# Fitting an antibody to a patch of charges and rings

How does one binding surface satisfy positive charges, negative charges and aromatic rings at once? That is the problem posed by this site on a peptidase C58 YopT-type domain-containing protein from Hahella. Arginines and acidic residues sit close together near its N-terminus, beside a cluster of tyrosine and phenylalanine.

The target, possibly one domain of the full protein: MIIRRIAEFDQTVAMSGLAGRSQAASEGACHNFTINWLSLMFQDNGDITRARQRMAKLGVRSGAGNPVLQKAFGDRWDEGGNAYKQADKLMIQIRGLKEVALLKDYSHFSQRWLESTLMSPQYAGYIYSFWFPMKVVGADGAHTIGFFRSISGRQGQVVPNDATIVVFDPNYGEFHVPEAEFHKWFRKFRTYYGGTVASHMVKCVAPS

The starting antibody Fv: VH: QVQLQESGAEVMKPGASVKISCKATGYTFTAYIMEWVKQRPGHGLEWIGEIDPYLDNAYYNEKFKGKATFTADTSSNTAYMQLSSLTSEDSAVYYCARRLDQERYWGQGTTLTVSS VL: DIELTQSPATLSVTPGDSVSLSCRASQSIGTDLHWYQQKSHESPRLLIKYANELMSGIPSRFSGSGSGTDFTLSINSVETEDFGMYFCQQSKQFPWTFGGGTKLEIK

Predicted complex (target, then binder):
């Protein structure tokens, strides 16, 4: 099995007029789409054959995802202190999900750590946010993507059900990545975000 | 606004090779799959294959393996299709198309005529 | 490869007539069937995706139905702008394939 993008998505088309907007507004759009994608993945029980239907549900093709919810997220983002965490929690809850772990809270980037985490997953759904110094396309400074791993409990341990990591990037779409090829996918992914990831946040979610 | 500008019409001899270009403007080139489609006079459409400029990989209809080769240049936002060992069966209009959820933006088409 | 067989090959009608175009798949494709219109010297235009989802900007006189192997595009009260070629296309499995087309022409 090779790396494949099975469905395209372009959040800038979905959110007409948001290209070149502030970091906060851009992060709100990518968070909303990523959380909604994870909700759809859980509803589809990880069915990779429904990727195009998921993209159709996310985008409403010519419209922004959820403009009312996006504004609510943006307004809470602009609050000081813990406003980001409060807005993120709101977005997660509205989609029928709950945060079940915070594995990294904007700490030093480690691709090896991320790979190890996804190879022996304790949870199925991952919100991955990261900071990068410069970007030549789209959003500036911060971005959010999702990972999904189908898992089950066996003999008291959580194990992956298959060798596939499903990835969603709101700027590009849904990718099916063999776990042995994840390092190749991630290296390519980094080139589209300035080649360097300064820090990352990894949060796990599950259905409420 | 999205535009796909294909290279101009070609008249070629059997056995030659040709490279058709598709210059993309008005969107993020790496965000979308680029498809290639053949249309012969009086025939329907044939899907030749696709290239993912993000991953730099291509998938071909088995019928066209060894005939068509796709490349993409992200520095110039241009996709290319090379057709090799041309025969009269290769005479057709060739479209590039950017795909999003079954909706396609099409190039204007490149007419290829292969004759002795 | 999944073959798509369109019928009839040509359909001659008077504006105002209602028509149905058939597309049959050689094996089940669920609802992964899409309809395109192509006018002379133009690129194809998507009318309907996933058997019955009408695209934005396409007149409501167009509709689609079917699942599995049998699909129908219906045009209620054909207008002069509707004359041209109609193709079905499947996205169930690679290679994606198109039908041979139905020519809708003025009687």
């Amino acid at each position: 099995m090779i790396i494949r993008r099975i469905a395209e998505f372009d959040q800038t088309v979905a959110m007409s007029g948001l290209a070149g907007r502030s970091q906060a507004a851009s992060e709100g759009a990518c968070h909303n789409f990523t959380i909604n994608w994870l909700s759809l993945m859980f509803q589809d029980n990880g069915d990779i054959t429904r990727a195009r239907q998921r993209m159709a549900k996310l985008g409403v093709r010519s419209g922004a995802g959820n403009p009312v919810l996006q504004k609510a997220f943006g307004d809470r983002w602009d609050e000081g202190g813990n406003a980001y965490k409060q807005a993120d929690k709101l977005m997660i809850q509205i989609r029928g999900l709950k945060e079940v772990a915070l594995l990294k809270d904007y700490s030093h980037f480690s691709q090896r750590w991320l790979e190890s985490t996804l190879m022996s997953p304790q949870y199925a759904g991952y919100i991955y946010s990261f900071w990068f110094p410069m970007k030549v396309v789209g959003a500036d400074g911060a971005h959010t993507i999702g990972f999904f791993r189908s898992i089950s409990g066996r003999q008291g341990q959580v194990v992956p059900n298959d060798a596939t990591i499903v990835v969603f990037d709101p700027n590009y779409g849904e990718f099916h990545v063999p776990e042995a090829e994840f390092h190749k996918w991630f290296r390519k992914f980094r080139t589209y975000y300035g080649g360097t990831v300064a820090s990352h946040m990894v949060k796990c979610v599950a259905p409420s | 606004q999205v535009q796909l500008q294909e290279s101009g019409a070609e008249v070629m001899k059997p056995g030659a090779s040709v490279k058709i270009s598709c210059k993309a403007t008005g969107y993020t080139f790496t965000a979308y799959i680029m498809e290639w489609v053949k249309q012969r006079p009086g025939h329907g459409l044939e899907w030749i294959g696709e290239i993912d400029p993000y991953l730099d990989n291509a998938y071909y209809n088995e019928k066209f393996k060894g005939k068509a080769t796709f490349t993409a240049d992200t520095s110039s936002n241009t996709a290319y299709m090379q057709l090799s060992s041309l025969t009269s069966e290769d005479s057709a209009v060739y479209y590039c198309a950017r795909r999003l959820d079954q909706e396609r933006y099409w190039g204007q088409g490149t007419t290829l005529t292969v004759s002795s | 490869d999944i073959e798509l067989t369109q019928s009839p090959a040509t359909l001659s009608v008077t504006p105002g007539d209602s028509v149905s175009l058939s597309c049959r798949a050689s094996q089940s494709i669920g609802t992964d069937l899409h309809w395109y219109q192509q006018k002379s010297h133009e690129s194809p235009r998507l009318l309907i995706k996933y058997a019955n989802e009408l695209m934005s900007g396409i007149p409501s006189r167009f509709s689609g139905s079917g699942s599995g192997t049998d699909f129908t595009l219906s045009i209620n009260s054909v207008e002069t702008e509707d004359f041209g070629m109609y193709f079905c296309q499947q996205s169930k499995q690679f290679p994606w394939t198109f039908g041979g087309g139905t020519k809708l022409e003025i009687k």

Every structure and change in binding here is computed, not measured. Antibody residues are marked heavy or light and numbered sequentially along each chain; all others belong to the target. Each step edits the incumbent, the best design so far.

## Step 1: Heavy R99M

Heavy Arg99, in CDR-H3, forms a salt bridge with the target's Glu8 but lies near the like-charged Arg52. In this model, R99M appears to weaken binding and is dropped.

Methionine only grazes Glu8. The salt bridge is probably worth more than any relief from repulsion.

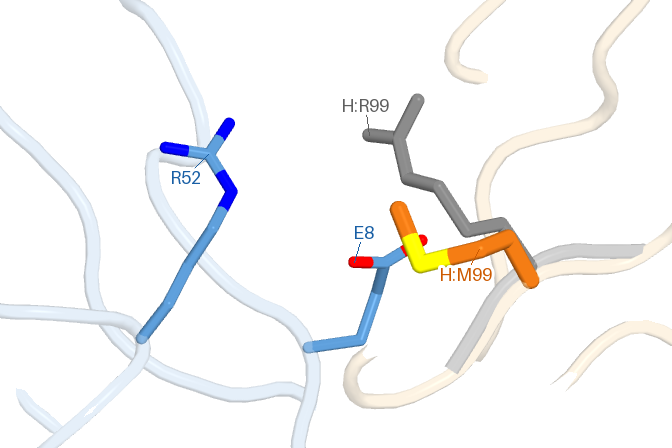
Heavy R99M near Glu8 and Arg52, with the old side chain gray, the new one orange and target residues blue. Dashes in these pictures mark polar contacts in a single prediction; some don't hold up in repeat predictions, and the text doesn't count them.

## Step 2: Heavy E50W

Heavy Glu50, in CDR-H2, pairs with Arg4 on a target strand. With E50W, predicted binding comes out far weaker, so glutamate stays.

The variant has no reliable docking position. Tryptophan removes the charge and adds a large ring, and either could be responsible.

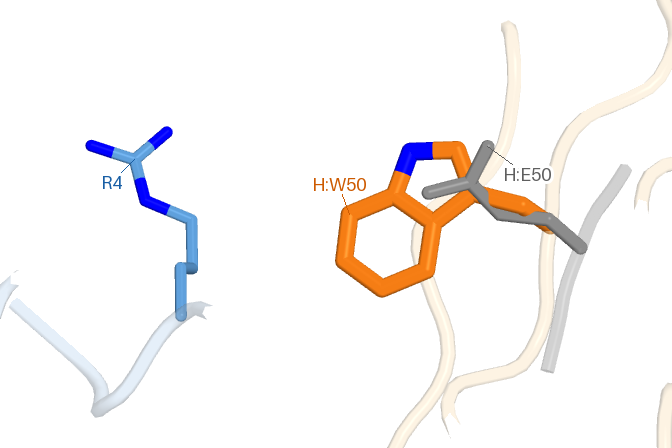
Heavy E50W beside target Arg4.

## Step 3: Heavy Y54F/Y59V

In CDR-H2, heavy Tyr54 rests against Tyr172, Phe175 and Tyr192, with a backbone hydrogen bond to the last. Heavy Tyr59 touches Ile2 and Arg4 and hydrogen-bonds to Ile3's backbone. The computed verdict on Y54F/Y59V is roughly neutral, and neither is kept.

Heavy Phe54 retains the old contacts and adds Trp185 and Phe189. Heavy Val59 merely brushes Arg4, and heavy Glu50 loses its salt bridge. Gains may offset losses, or none may matter much.

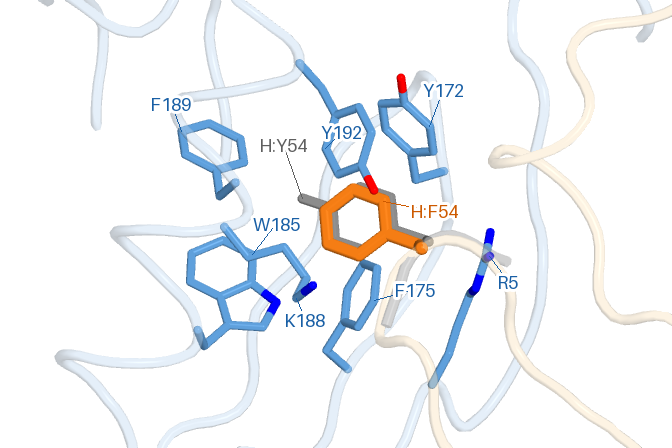
Heavy Y54F among target residues including Tyr172, Phe175 and Tyr192.

## Step 4: Heavy I33V/R99Y

Heavy Ile33, in CDR-H1, lies against Glu8, the salt-bridge partner of heavy Arg99. Against the incumbent, I33V/R99Y is predicted to lose badly and is discarded.

No trustworthy complex emerges. Losing arginine's charge plausibly contributes, as in step 1, but the edits cannot be separated.

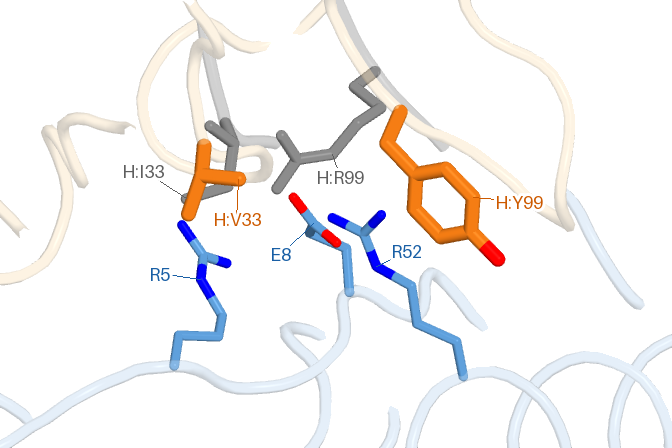
Heavy I33V/R99Y with target Arg5, Glu8 and Arg52.

## Step 5: Heavy T30I

Heavy Thr30, in CDR-H1, touches Tyr192 and makes a backbone hydrogen bond to Arg5. Consider T30I, which improves modelled binding and becomes the incumbent.

Isoleucine keeps both interactions and also reaches Tyr172. Branched like threonine but larger and nonpolar, it probably suits these aromatic neighbors better.

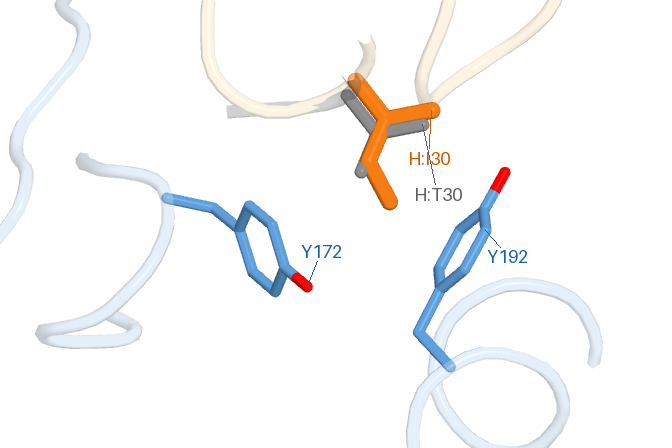
Heavy T30I beside target Tyr172 and Tyr192.

## Step 6: Heavy D52M

Heavy Asp52, in CDR-H2, sits against Arg5 and forms a salt bridge with it. D52M is a large predicted loss for binding and is set aside.

The binding mode becomes uncertain. A longer, neutral side chain likely leaves Arg5 without a well-placed countercharge.

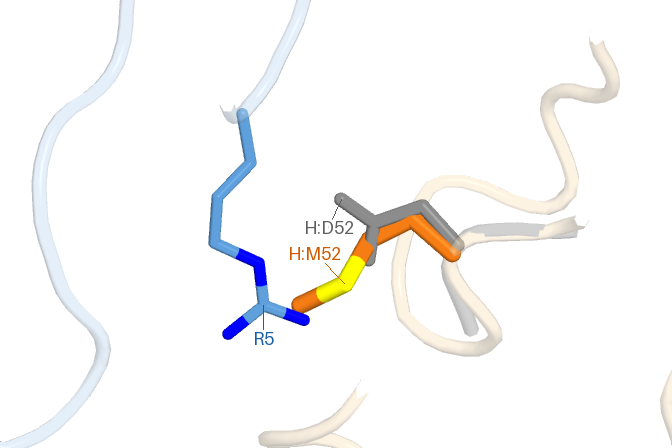
Heavy D52M, laid onto the earlier design's pose, beside target Arg5.

## Step 7: Heavy Y54V

Heavy Tyr54 nestles among Tyr172, Phe175 and Tyr192. In this model, Y54V appears to leave the antibody far worse at binding, so tyrosine remains.

No dependable pose is found. Phenylalanine held these contacts in step 3, suggesting that valine, although hydrophobic, lacks the reach and flat face needed.

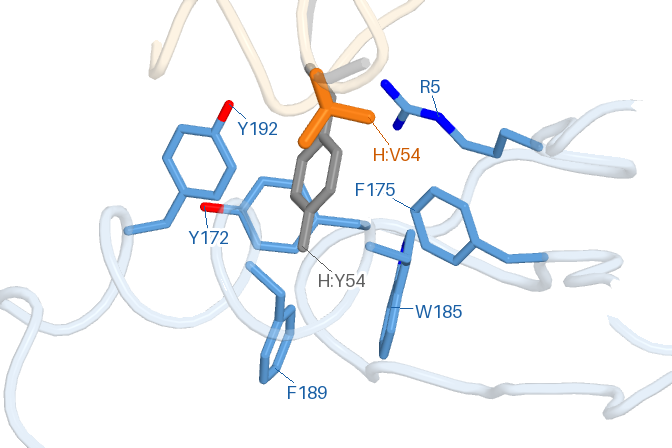
Heavy Y54V amid the target's Tyr172, Phe175, Trp185, Phe189 and Tyr192.

## Step 8: Heavy Y54E/light F94Y

Heavy Tyr54 occupies the aromatic cluster, while light Phe94, in CDR-L3, only skims Arg4 in the incumbent. With Y54E/F94Y, computed binding comes out much weaker, and both are dropped.

Docking is again unresolved. Trading a ring for a charge among aromatics is the likelier culprit, though neither edit is tested alone.

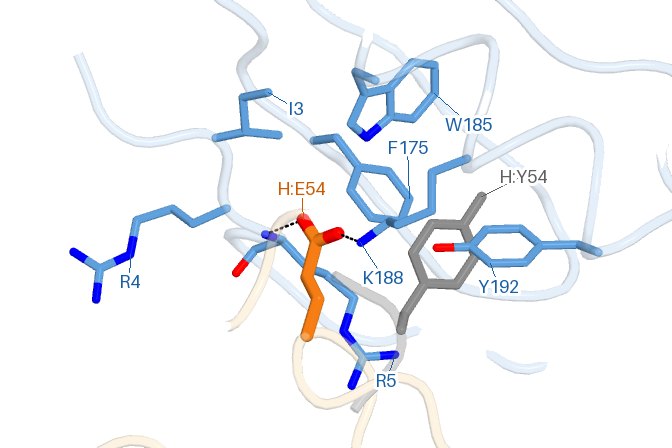
Heavy Y54E with target residues including Phe175, Trp185 and Tyr192.

## Step 9: Heavy I33Y/D52W

Heavy Ile33 contacts Glu8, here also through a backbone hydrogen bond, and heavy Asp52 pairs with Arg5. The prediction for I33Y/D52W is strongly destabilizing, and the incumbent stands.

The antibody finds no convincing placement. Losing the aspartate could suffice, given step 6, and the added bulk may compound it.

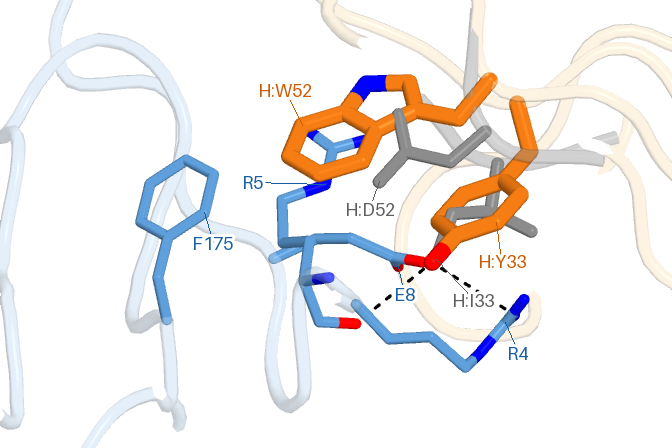
Heavy I33Y/D52W near target Arg4, Arg5, Glu8 and Phe175.

## Step 10: Heavy L55F

Heavy Leu55, in CDR-H2, lies against Ile3, Arg4, Arg5 and Phe175. Against the incumbent, L55F is expected to lose on binding, so leucine stays.

Phenylalanine keeps Ile3 and Phe175 but exchanges the arginines for Trp185 and Lys188, which heavy Tyr54 now touches too. Leucine's fit along the N-terminal strand seems more valuable than these new contacts.

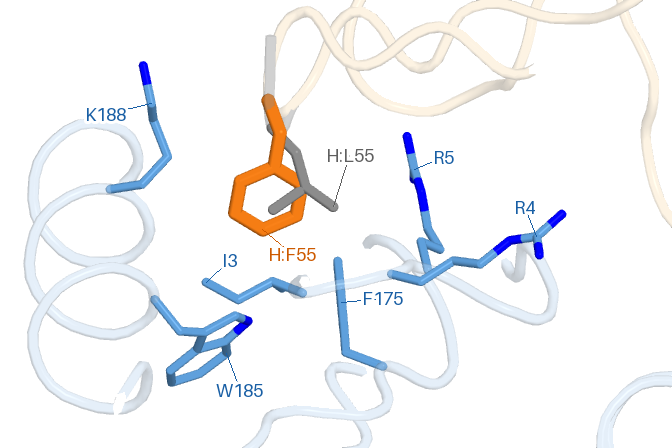
Heavy L55F with target Ile3, Arg4, Arg5, Phe175, Trp185 and Lys188.

## Step 11: Heavy I33L

Heavy Ile33 meets Glu8 through packing and a backbone hydrogen bond. Consider I33L, which leaves predicted binding about the same and is not adopted.

Leucine preserves both and adds contact with Arg5. Either isomer apparently fills the space adequately.

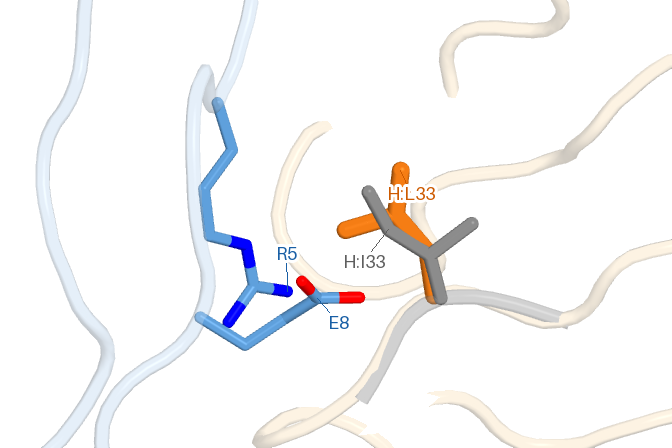
Heavy I33L beside target Arg5 and Glu8.

## Step 12: Light F94W

Light Phe94 has only a glancing contact with Arg4. F94W is close to binding-neutral in the model and is not carried forward.

Tryptophan settles more fully against Arg4, but that contact seems to contribute little.

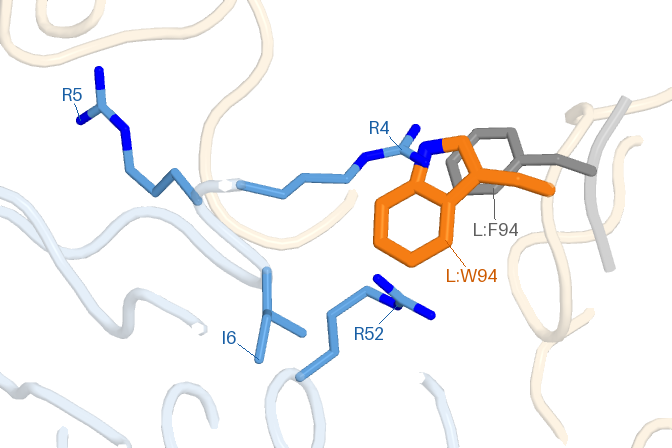
Light F94W near target Arg4, Arg5, Ile6 and Arg52.

## Step 13: Heavy L100Y

Heavy Leu100, in CDR-H3, touches only Glu8. In this model, L100Y appears to strengthen binding, and it joins T30I in the incumbent.

Tyrosine extends across Glu8, Phe9, Asp10 and the helical Val13, and hydrogen-bonds to Asp10's backbone. A ring with a polar tip likely suits this stretch, which offers both nonpolar surface and backbone partners.

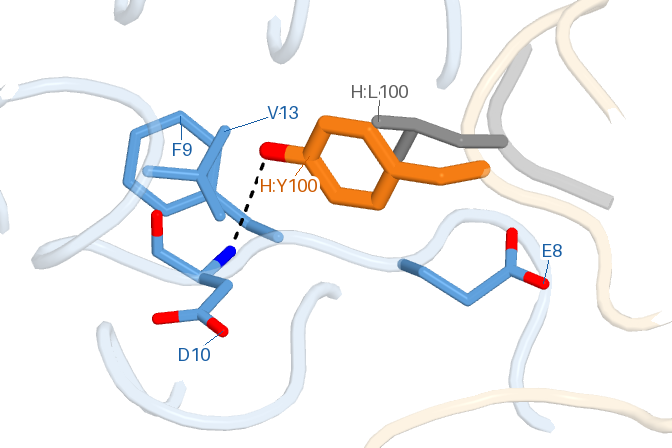
Heavy L100Y along target Glu8, Phe9, Asp10 and Val13.

## Step 14: Heavy Y54F

Heavy Tyr54 still contacts Tyr172, Phe175 and Tyr192. With Y54F alone, predicted binding comes out about equal to the incumbent's, so tyrosine is retained.

Phenylalanine keeps those contacts and the backbone hydrogen bond, again adding Trp185 and Phe189. Alongside steps 7 and 8, this suggests that the ring matters and the hydroxyl is dispensable.

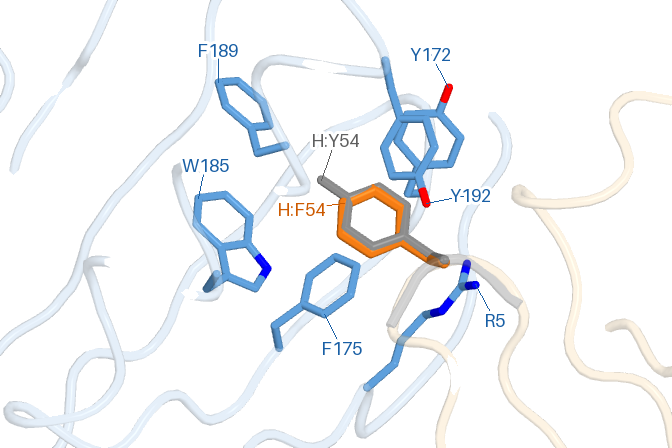
Heavy Y54F with the target's Tyr172, Phe175, Trp185, Phe189 and Tyr192.

## Step 15: Heavy D52Y/Y59L

Heavy Asp52 holds its salt bridge to Arg5, and heavy Tyr59 leans on Ile2 and Arg4. The computed verdict on D52Y/Y59L is severely destabilizing, and neither is kept.

No credible arrangement results, as with every replacement of heavy Asp52. That points toward the aspartate, without clearing Y59L.

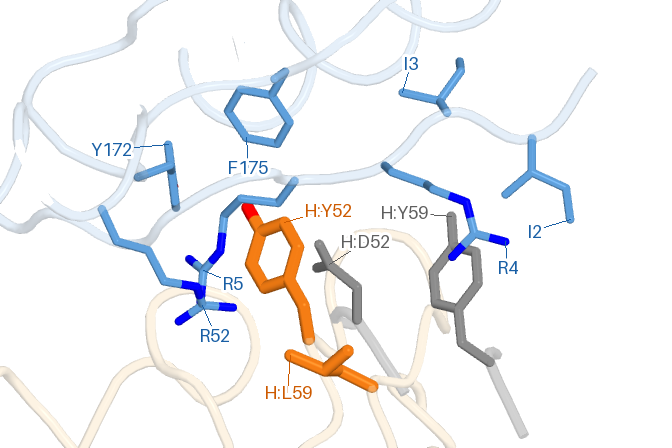
Heavy D52Y/Y59L with target residues including Ile2, Arg4 and Arg5.

## Step 16: Heavy A31K/light F94L

Heavy Ala31, in CDR-H1, touches Tyr172 and makes a backbone hydrogen bond to Arg5. Light Phe94 now rests against Arg4. Against the incumbent, A31K/F94L is predicted to win on binding, and both are kept.

Heavy Lys31 preserves alanine's interactions and reaches Asp10, forming a salt bridge. Light Leu94 scarcely meets Arg4. The new charge pair is a plausible explanation, but neither edit is isolated.

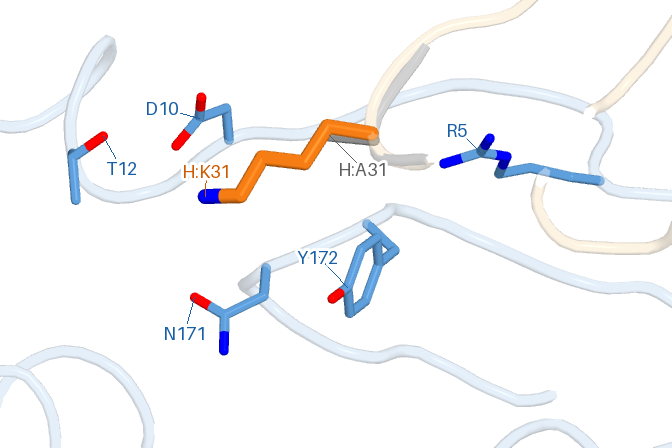
Heavy A31K near target Arg5, Asp10, Thr12, Asn171 and Tyr172.

## What this target wants

The overall best design carries heavy T30I/A31K/L100Y and light F94L. It is predicted to bind far better than the start, with a confidently modelled interface.

Its sequence: VH: QVQLQESGAEVMKPGASVKISCKATGYTFIKYIMEWVKQRPGHGLEWIGEIDPYLDNAYYNEKFKGKATFTADTSSNTAYMQLSSLTSEDSAVYYCARRYDQERYWGQGTTLTVSS VL: DIELTQSPATLSVTPGDSVSLSCRASQSIGTDLHWYQQKSHESPRLLIKYANELMSGIPSRFSGSGSGTDFTLSINSVETEDFGMYFCQQSKQLPWTFGGGTKLEIK

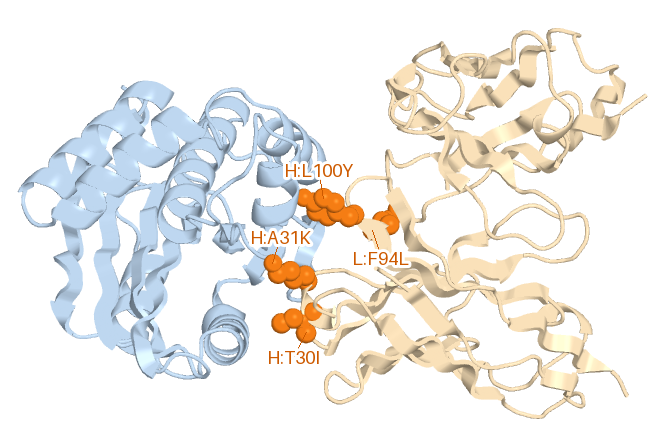
The final complex, with the target pale blue, the antibody pale orange and side chains that differ from the start as orange spheres.

The predictions favor a heavy-chain interface that answers the target's charges: heavy Asp52 for Arg5, heavy Arg99 for Glu8, and probably heavy Lys31 for Asp10. Heavy Glu50 faces Arg4, although step 3 suggests that its salt bridge is negotiable.

Around the target's aromatic cluster, they favor tyrosine or phenylalanine at heavy 54, isoleucine at heavy 30 and leucine at heavy 55. Heavy 100 benefits from a tyrosine that reaches Asp10's backbone. Heavy 33 accepts isoleucine or leucine, and light 94 looks fairly permissive.

They argue against neutral replacements at heavy 52 or 99, tryptophan at heavy 50, phenylalanine at heavy 55, and removing the ring at heavy 54. Extra contacts alone do not guarantee a predicted gain: the clearest improvements add packing while preserving the interactions already in place.